Researcher: The starting design is an antibody Fv against a putative PIN-family toxin component of a toxin-antitoxin system from an Armatimonadota bacterium. The target sequence may be just one domain of that protein.

Target: MPQRVVFDSNVIISAIGWGGKPRQCLSLAQDGKVHGLTCSAILDEVHQKLIQKLRFSTDRAQRYIEALREFLEVISTTGEVKGVCKDPKDEAVLECAVLGKASYLVTGDRDHLLPIREFRGILIVSPAEFLRILESDST

Starting design: VH: QVQLVQSGAEVKKPGSSVKVSCKASGYTDTGNYINWVRQAPGQGLEWMGEIFIDFGFPYYNEKFKAKATITADKSTSTAYMELSSLRSEDTAVYYCARYNGENFTVLDYWGQGTTVTVSS VL: DIQMTQSPSSLSASVGDRVTITCRASQDKDVIVNWYQQKPGKAPKLLIYYTDQLKSGVPSRFSGSGSGTDFTFTISSLQPEDIATYFCQQGADDPYTFGGGTKVEIK

Backbone model:
Amino acid sequence: MPQRVVFDSNVIISAIGWGGKPRQCLSLAQDGKVHGLTCSAILDEVHQKLIQKLRFSTDRAQRYIEALREFLEVISTTGEVKGVCKDPKDEAVLECAVLGKASYLVTGDRDHLLPIREFRGILIVSPAEFLRILESDST
Amino acid sequence: QVQLVQSGAEVKKPGSSVKVSCKASGYTDTGNYINWVRQAPGQGLEWMGEIFIDFGFPYYNEKFKAKATITADKSTSTAYMELSSLRSEDTAVYYCARYNGENFTVLDYWGQGTTVTVSS
Amino acid sequence: DIQMTQSPSSLSASVGDRVTITCRASQDKDVIVNWYQQKPGKAPKLLIYYTDQLKSGVPSRFSGSGSGTDFTFTISSLQPEDIATYFCQQGADDPYTFGGGTKVEIK
């Protein structure tokens, strides 16, 4: 069974704009080597960041969101994960992982998400950590 | 040193199609995007669209969406553009180009161009 | 779409002259403009980006300015190697349209 994984918005935007380890992580989902999960809160933030940080037009950003939906499963969130984080966006990401039954949440957020390390059986890891985990599992 | 190397010149008859390639090589810190720009004889430049090679995400100028199909092969870092139902007004030089760093509108690296001539 | 009206379409000037090329955007959508030089048989070459930023390695005689819908490209002292066609390009909204070009020649 492929690992079930949520990528936070900053991992996705980094994969699209700059590449590196975030790109390698997202490519695993595109290639079907992991089962990628997302939600509207993450995709909305990616859409805004494509416009604000990469200066995409609204239509250009929307095309990339549509492309992400081709290989990421969109989880409907209900707001049941509350009071865990100060930032509602971080709570939506954690809820996506919980409702999507993720094994991993991949994030570069060293200030808020990474320090949690584990939430309800979900391991919260950096892109580098995630790639290292998968290398040890596959060869 | 970023380099973009395009396929050679093509002479085609009306109604046929042509596929132009653009192979990217050299080091870059940015995502692997290829843009296509056309220049008809004696005319200006027209942005046709882009593709993010790594994921195969094309995005088109609406003017060219029915004429051009942009694809990629990430294993060879090569982008392709196929022009269909060729007409004499499709005669042009077709350039591929890359963005400069974080500037996703600024085309800093250009291929040498591919001349496509459509004549009966 | 934002149209870019570039003028003049051609000009002749003497070595050492100040050369000015303008582009006008059809809409004010926080337009930024890039400027390219193209020599015959060659691909375009970026000179100025974000309206007024000189690309590294480009001679300081080239400059750009403007805001709103009106943008200007200047060669402060024309050199023989500056014979080329120059294009503006708006980078604010896709499709990223180019001006019609200005052919610069030496008298």

How does the antibody sit?

Modeller: The structures here are computed, not measured, and every effect I describe rests on how a structure prediction rates the interface. Residues are numbered sequentially along each chain, not by an antibody scheme.

The heavy chain makes most of the contacts. In CDR-H2, Phe52, Phe55 and Phe57 cover a largely hydrophobic helical surface that includes the target's Ile16, Leu26, Tyr64, Ala67 and Phe71. Heavy-chain Glu50 and Asp54 form salt bridges with target Arg60 and Arg23. CDR-H1 hydrogen-bonds to the target backbone at Ile16 and Gly17, while CDR-H3 reaches Trp18, Leu54 and Phe56.

Researcher: The first trial combines heavy-chain Thr105His in CDR-H3 with light-chain Ile32Tyr in CDR-L1 and Asp93Ser in CDR-L3. What happens?

Modeller: This design is predicted to bind better and becomes the parent sequence, the one later mutations build on. Light-chain Ile32 only grazes target Arg55, whereas the longer, polar tyrosine lies against it and forms a hydrogen bond. Heavy-chain His105 brushes target Leu54, Arg55 and Arg60, where threonine had no stable contact, and light-chain Ser93 gives up a faint contact with target Ser57. The hold on Arg55 is a plausible cause, but the mutations are not separated.

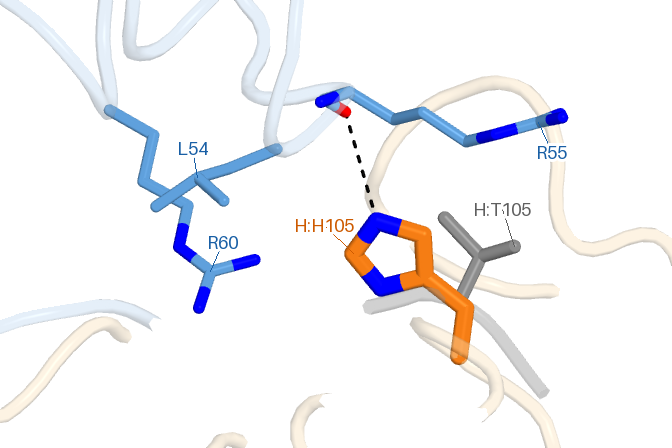
Heavy-chain Thr105His beside target Leu54, Arg55 and Arg60, with the old side chain in gray, the new one in orange and target residues in blue. Only one of the repeated predictions is pictured each time, with dashes for its possible hydrogen bonds; some don't hold up in repeat predictions, and the text doesn't count them.

Researcher: What about heavy-chain Gly31Arg and Tyr33Val in CDR-H1, with Phe57Ser in CDR-H2?

Modeller: They are predicted to diminish binding sharply, so the parent sequence stays. Arg31 gains packing on target Gly17 and Trp18 and a hydrogen bond to the Gly17 backbone. However, Val33 loses the tyrosine's bond to the target's Ile16 backbone and its packing on Phe56. Ser57 cannot cover target Tyr64, Ala67 and Phe71 as phenylalanine does. Removing both rings probably costs more than the arginine adds.

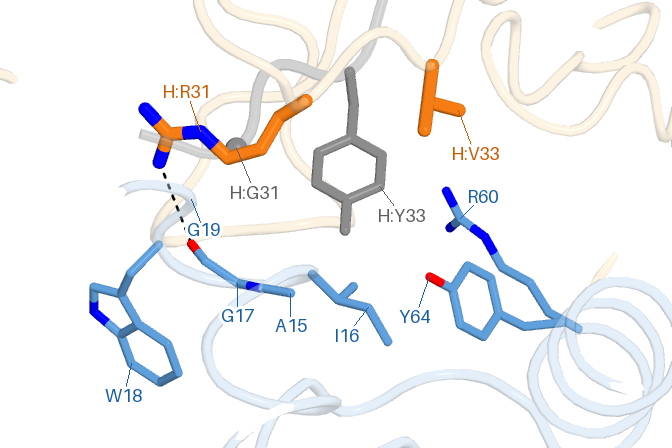
Heavy-chain Gly31Arg and Tyr33Val with target Ala15 to Gly19, Arg60 and Tyr64.

Researcher: And heavy-chain Tyr33Leu with Tyr59Arg, in CDR-H2?

Modeller: That pair is predicted to bind far worse and is dropped. The variant has no reliable placement on the target, so its contacts cannot be read. In the parent sequence, Tyr59 hydrogen-bonds to target Asp59 and rests against Arg60 and Arg63. An arginine there might be repelled, though losing Tyr33's contacts could matter too.

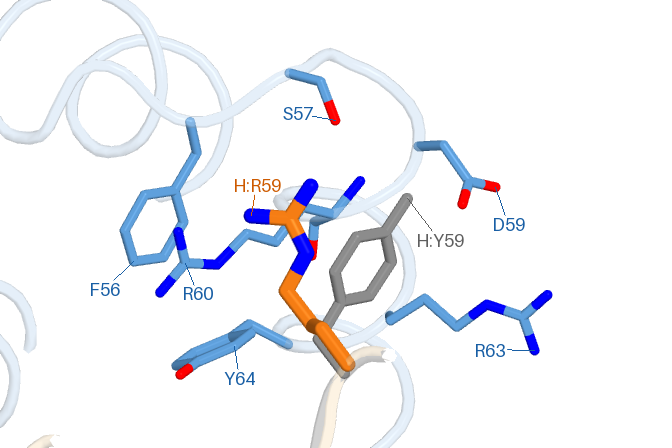
Heavy-chain Tyr59Arg, laid onto the earlier design's pose, near target Asp59, Arg60, Arg63 and Tyr64.

Researcher: What does heavy-chain Glu102Asp in CDR-H3 do alone?

Modeller: It is predicted to be neutral and is not adopted. In this background neither acid holds a stable contact with the target, so shortening the side chain has little to alter.

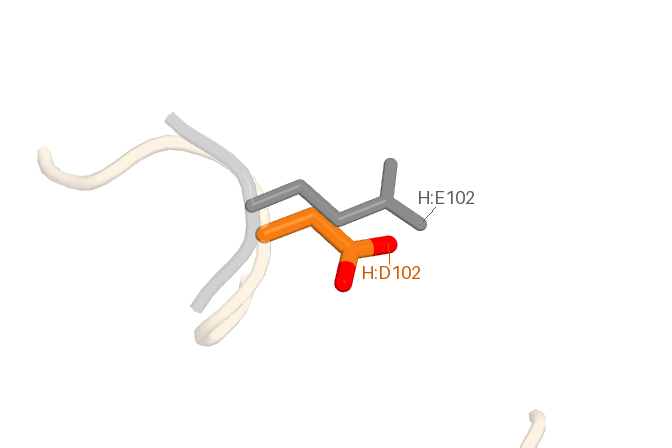
Heavy-chain Glu102Asp, with no target residue close enough to be drawn.

Researcher: How does heavy-chain Gly31Ala fare?

Modeller: It is predicted to boost binding and joins the parent sequence. Glycine only skims the target from Ile16 to Gly19, while alanine makes a backbone-to-backbone hydrogen bond with Trp18. Alanine restricts backbone motion, so it may steady the loop where that bond can form.

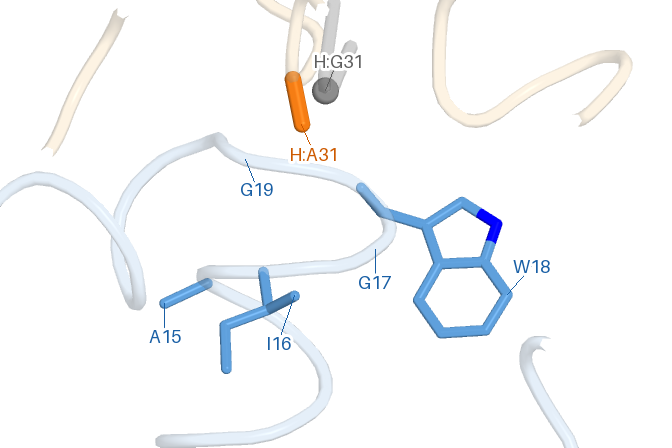
Heavy-chain Gly31Ala beside target Ala15 to Gly19.

Researcher: What comes of heavy-chain Tyr33Phe with Phe57Leu?

Modeller: The pair is predicted to be beneficial, and both are carried forward. Phe33 lacks the hydroxyl that bonded to the target's Ile16 backbone and instead packs against Leu54 and Phe56. Leu57 keeps contact with target Tyr64, trading Ala67 and Phe71 for Arg63. Nearby, heavy-chain Phe55 leaves target Arg23, Leu26 and Ser27 for Ile16 and Tyr64. The hydrophobic side chains may fit together better this way, though neither mutation can take sole credit.

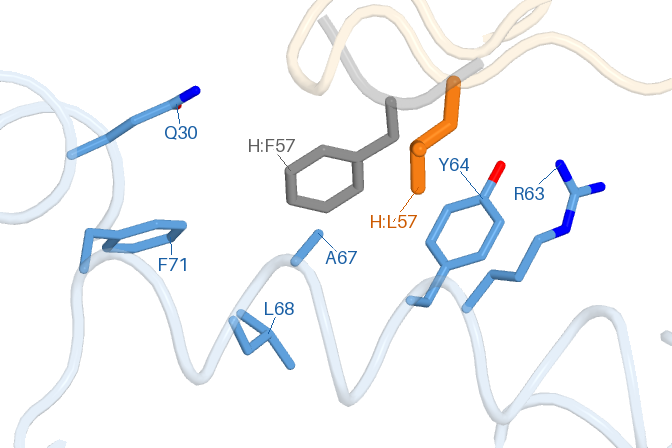
Heavy-chain Phe57Leu with target Arg63, Tyr64, Ala67, Leu68 and Phe71.

Researcher: Suppose that position changes again, with heavy-chain Leu57Tyr.

Modeller: The variant is predicted to bind worse, so leucine stays. Tyrosine still lies against target Arg63 but swaps Tyr64 for Ala67. That suggests packing on Tyr64 matters more here than side-chain size.

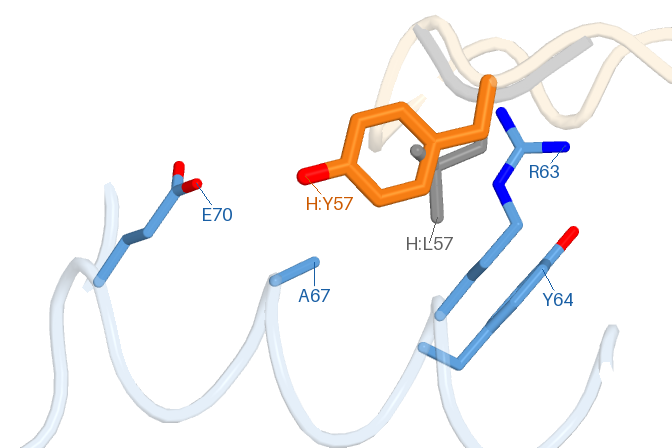
Heavy-chain Leu57Tyr near target Arg63, Tyr64, Ala67 and Glu70.

Researcher: And heavy-chain Leu57Asp together with Tyr99Leu in CDR-H3?

Modeller: These are predicted to be strongly deleterious, and neither is kept. Asp57 makes a salt bridge with target Arg63 but loses the packing on Tyr64. Position 99 exchanges a marginal contact with target Arg60 for one with Phe56, and heavy-chain Gly101 loses its backbone bond to target Gly17. A surface salt bridge may be a poor substitute for hydrophobic contact, although Leu99 could share the blame.

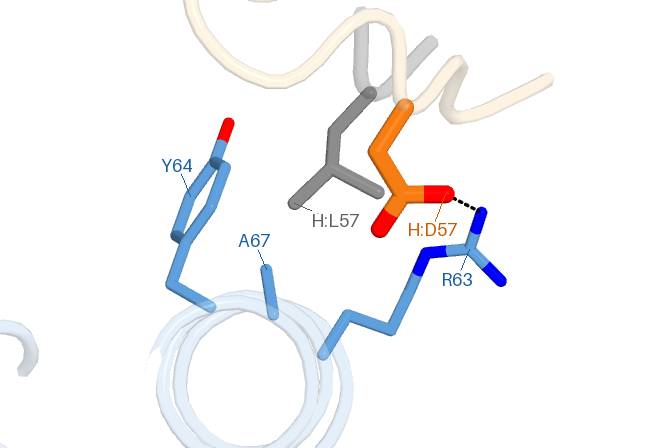
Heavy-chain Leu57Asp with target Arg63, Tyr64 and Ala67.

Researcher: What about heavy-chain Asp29Tyr, Pro58Gly and Phe104Asn, one in each CDR?

Modeller: Together they are predicted to bind much worse, leaving the parent sequence unchanged. Tyr29 contacts target Gly19 but forfeits the aspartate's salt bridge with Arg23. Gly58 loses the backbone hydrogen bond to target Arg63, and the small, polar Asn104 loses the packing on Leu54. The antibody also shifts, taking heavy-chain Phe52 and Phe55 off target Ile16. With so much disturbed, no single cause stands out.

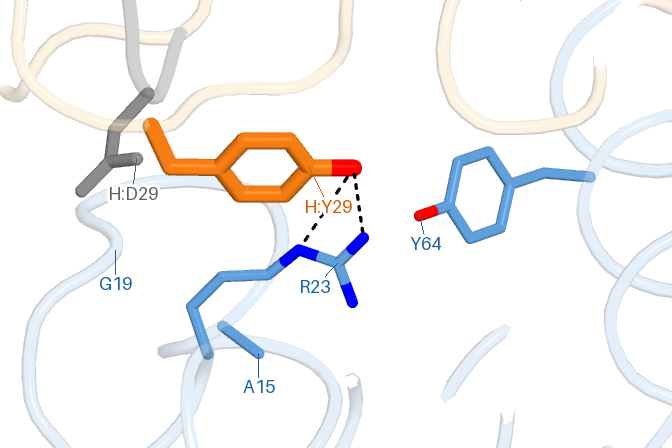
Heavy-chain Asp29Tyr, with the old binder laid onto the new pose, near target Ala15, Gly19, Arg23 and Tyr64.

Researcher: How do heavy-chain Asp54His and His105Asp do?

Modeller: They are predicted to diminish binding greatly and are set aside. His54 still touches target Arg23 and Gln30 and adds a hydrogen bond to Ser27, but the salt bridge with Arg23 is gone. Asp105 gains one with target Arg55, where histidine had no stable contact. Heavy-chain Gly101 and Lys74 also lose bonds to target Gly17 and Ser27. The acid facing Arg23 may be the more valuable, though this trial cannot isolate it.

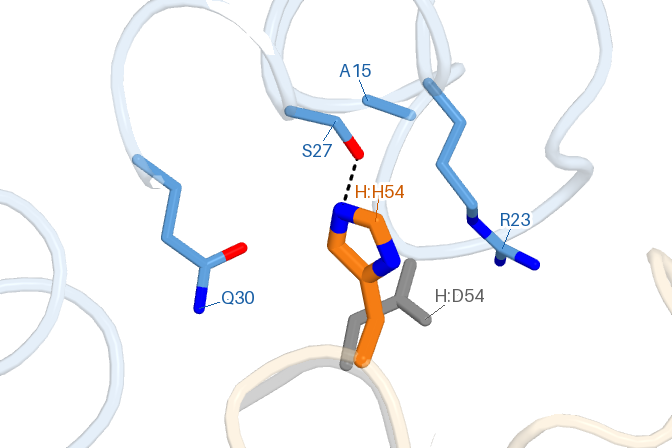
Heavy-chain Asp54His with target Ala15, Arg23, Ser27 and Gln30.

Researcher: What happens with heavy-chain Glu102Asp and Phe104Pro together?

Modeller: The combination is predicted to bind better and becomes the parent sequence. Asp102 hydrogen-bonds to target Trp18, which glutamate only packs against in this background. Pro104 keeps contact with target Leu54 and adds Arg55. Heavy-chain Ala31, Tyr99 and His105 also gain hydrogen bonds, to the target's Trp18 backbone, Arg60 and the Arg55 backbone respectively. Proline may stiffen CDR-H3 in a useful shape. Still, Glu102Asp was predicted to be neutral on a different parent sequence, so it may contribute here.

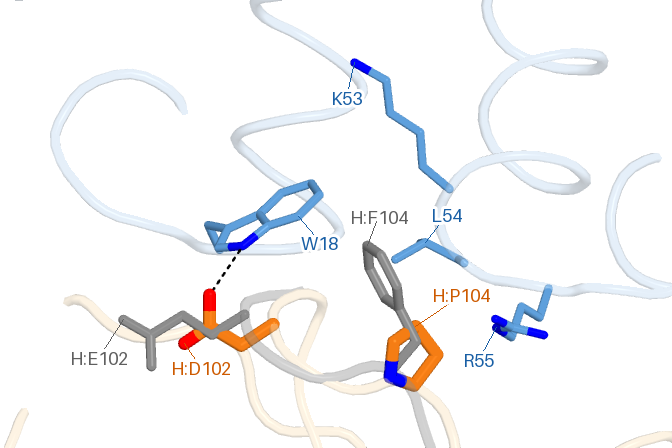
Heavy-chain Phe104Pro and Glu102Asp with target Trp18, Lys53, Leu54 and Arg55.

Researcher: And heavy-chain Tyr99Phe?

Modeller: It is predicted to leave binding about the same, and tyrosine is retained. Without the hydroxyl, the hydrogen bond to target Arg60 dwindles to a faint contact. That bond apparently adds little, perhaps because heavy-chain Glu50 already pairs with Arg60.

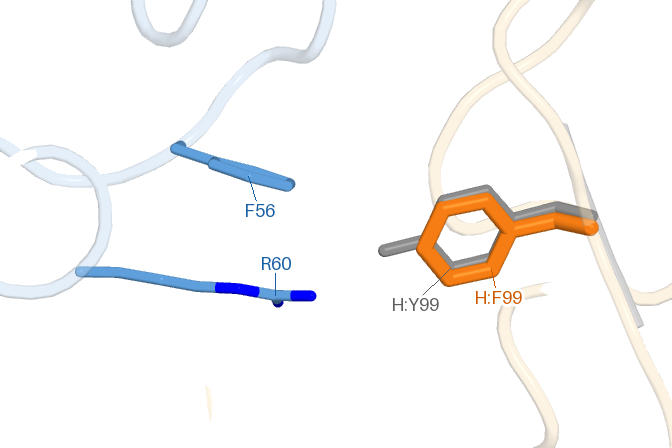
Heavy-chain Tyr99Phe near target Phe56 and Arg60.

Researcher: What does heavy-chain Leu57Glu with Tyr59Arg give?

Modeller: This variant is predicted to bind far worse and is discarded. No dependable pose emerges, so I can only reason from what is replaced. Leu57 packs against target Arg63 and Tyr64, and Tyr59 against Arg60. Charges at both positions could disrupt that packing, and Arg59 would again face like charges.

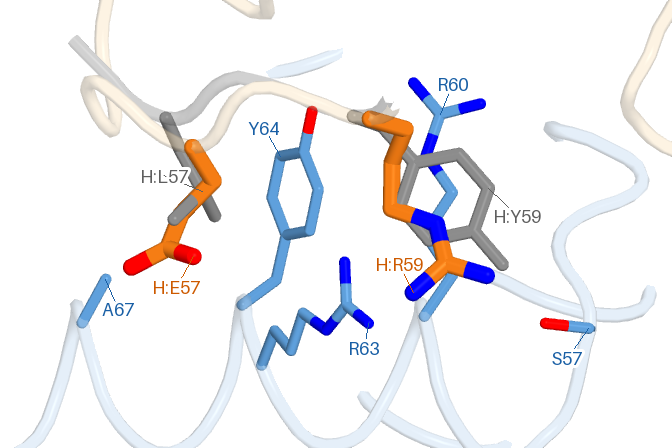
Heavy-chain Tyr59Arg and Leu57Glu, laid onto the earlier design's pose, near target Arg60, Arg63, Tyr64 and Ala67.

Researcher: And heavy-chain Asp29Thr with Leu57Tyr?

Modeller: The pair is predicted to be deleterious, so the parent sequence stands. Thr29 keeps the backbone bond to target Gly20 but packs against Gln24 instead of hydrogen-bonding to it. Tyr57 gains a bond to target Glu70 yet again loses Tyr64. That echoes Leu57Tyr alone, leaving the threonine's share uncertain.

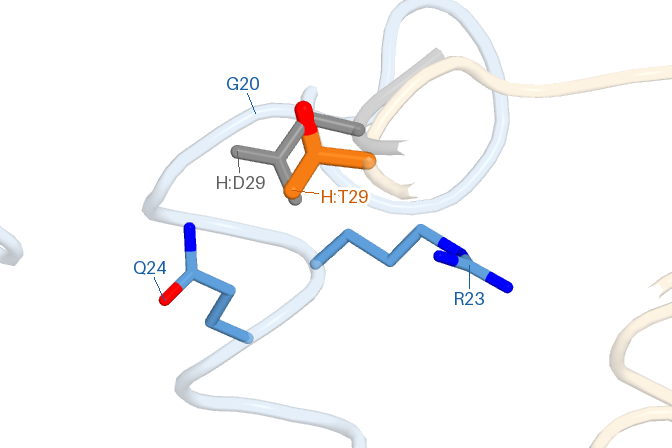
Heavy-chain Asp29Thr with target Gly20, Arg23 and Gln24.

Researcher: Which design is best overall?

Modeller: The one carrying heavy-chain Gly31Ala, Tyr33Phe, Phe57Leu, Glu102Asp, Phe104Pro and Thr105His, plus light-chain Ile32Tyr and Asp93Ser. It is predicted to bind far better than the start, with a confidently modelled interface.

Its sequence is: VH: QVQLVQSGAEVKKPGSSVKVSCKASGYTDTANFINWVRQAPGQGLEWMGEIFIDFGLPYYNEKFKAKATITADKSTSTAYMELSSLRSEDTAVYYCARYNGDNPHVLDYWGQGTTVTVSS VL: DIQMTQSPSSLSASVGDRVTITCRASQDKDVYVNWYQQKPGKAPKLLIYYTDQLKSGVPSRFSGSGSGTDFTFTISSLQPEDIATYFCQQGASDPYTFGGGTKVEIK

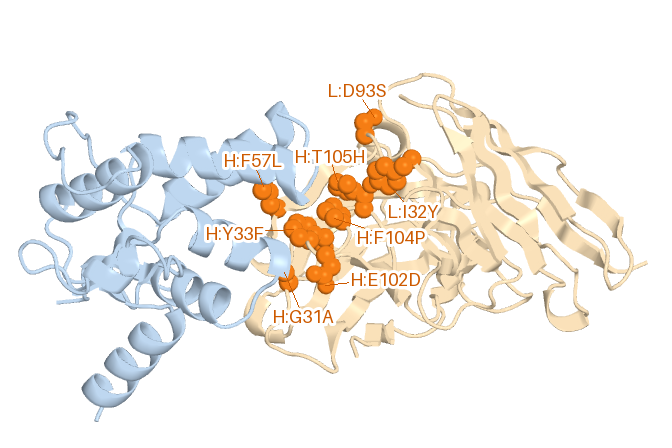
The whole final complex, with the target in pale blue, the binder in pale orange and side chains that differ from the start as orange spheres.

Researcher: So what does this target want from a binder?

Modeller: The predictions favor a hydrophobic center around the target's Ile16 and Tyr64, covered by heavy-chain phenylalanines at 33, 52 and 55 and leucine at 57. Around it, they favor heavy-chain Glu50 and Asp54 opposite target Arg60 and Arg23, and Tyr59 against Arg60. Heavy-chain Ala31, Gly101 and Asp102 supply hydrogen bonds to target Gly17 and Trp18. Heavy-chain Pro104 and His105, with light-chain Tyr32, hold the stretch from target Leu54 to Phe56. The hydroxyl of heavy-chain Tyr99 seems optional.

They disfavor tyrosine at heavy-chain 57. From combined mutations, and so less certainly, they also argue against small polar or acidic residues there, aliphatic residues at 33, arginine at 59, and losing the acid at 54. A new salt bridge or hydrogen bond is not enough to improve predicted binding in the variants that give up packing on target Tyr64.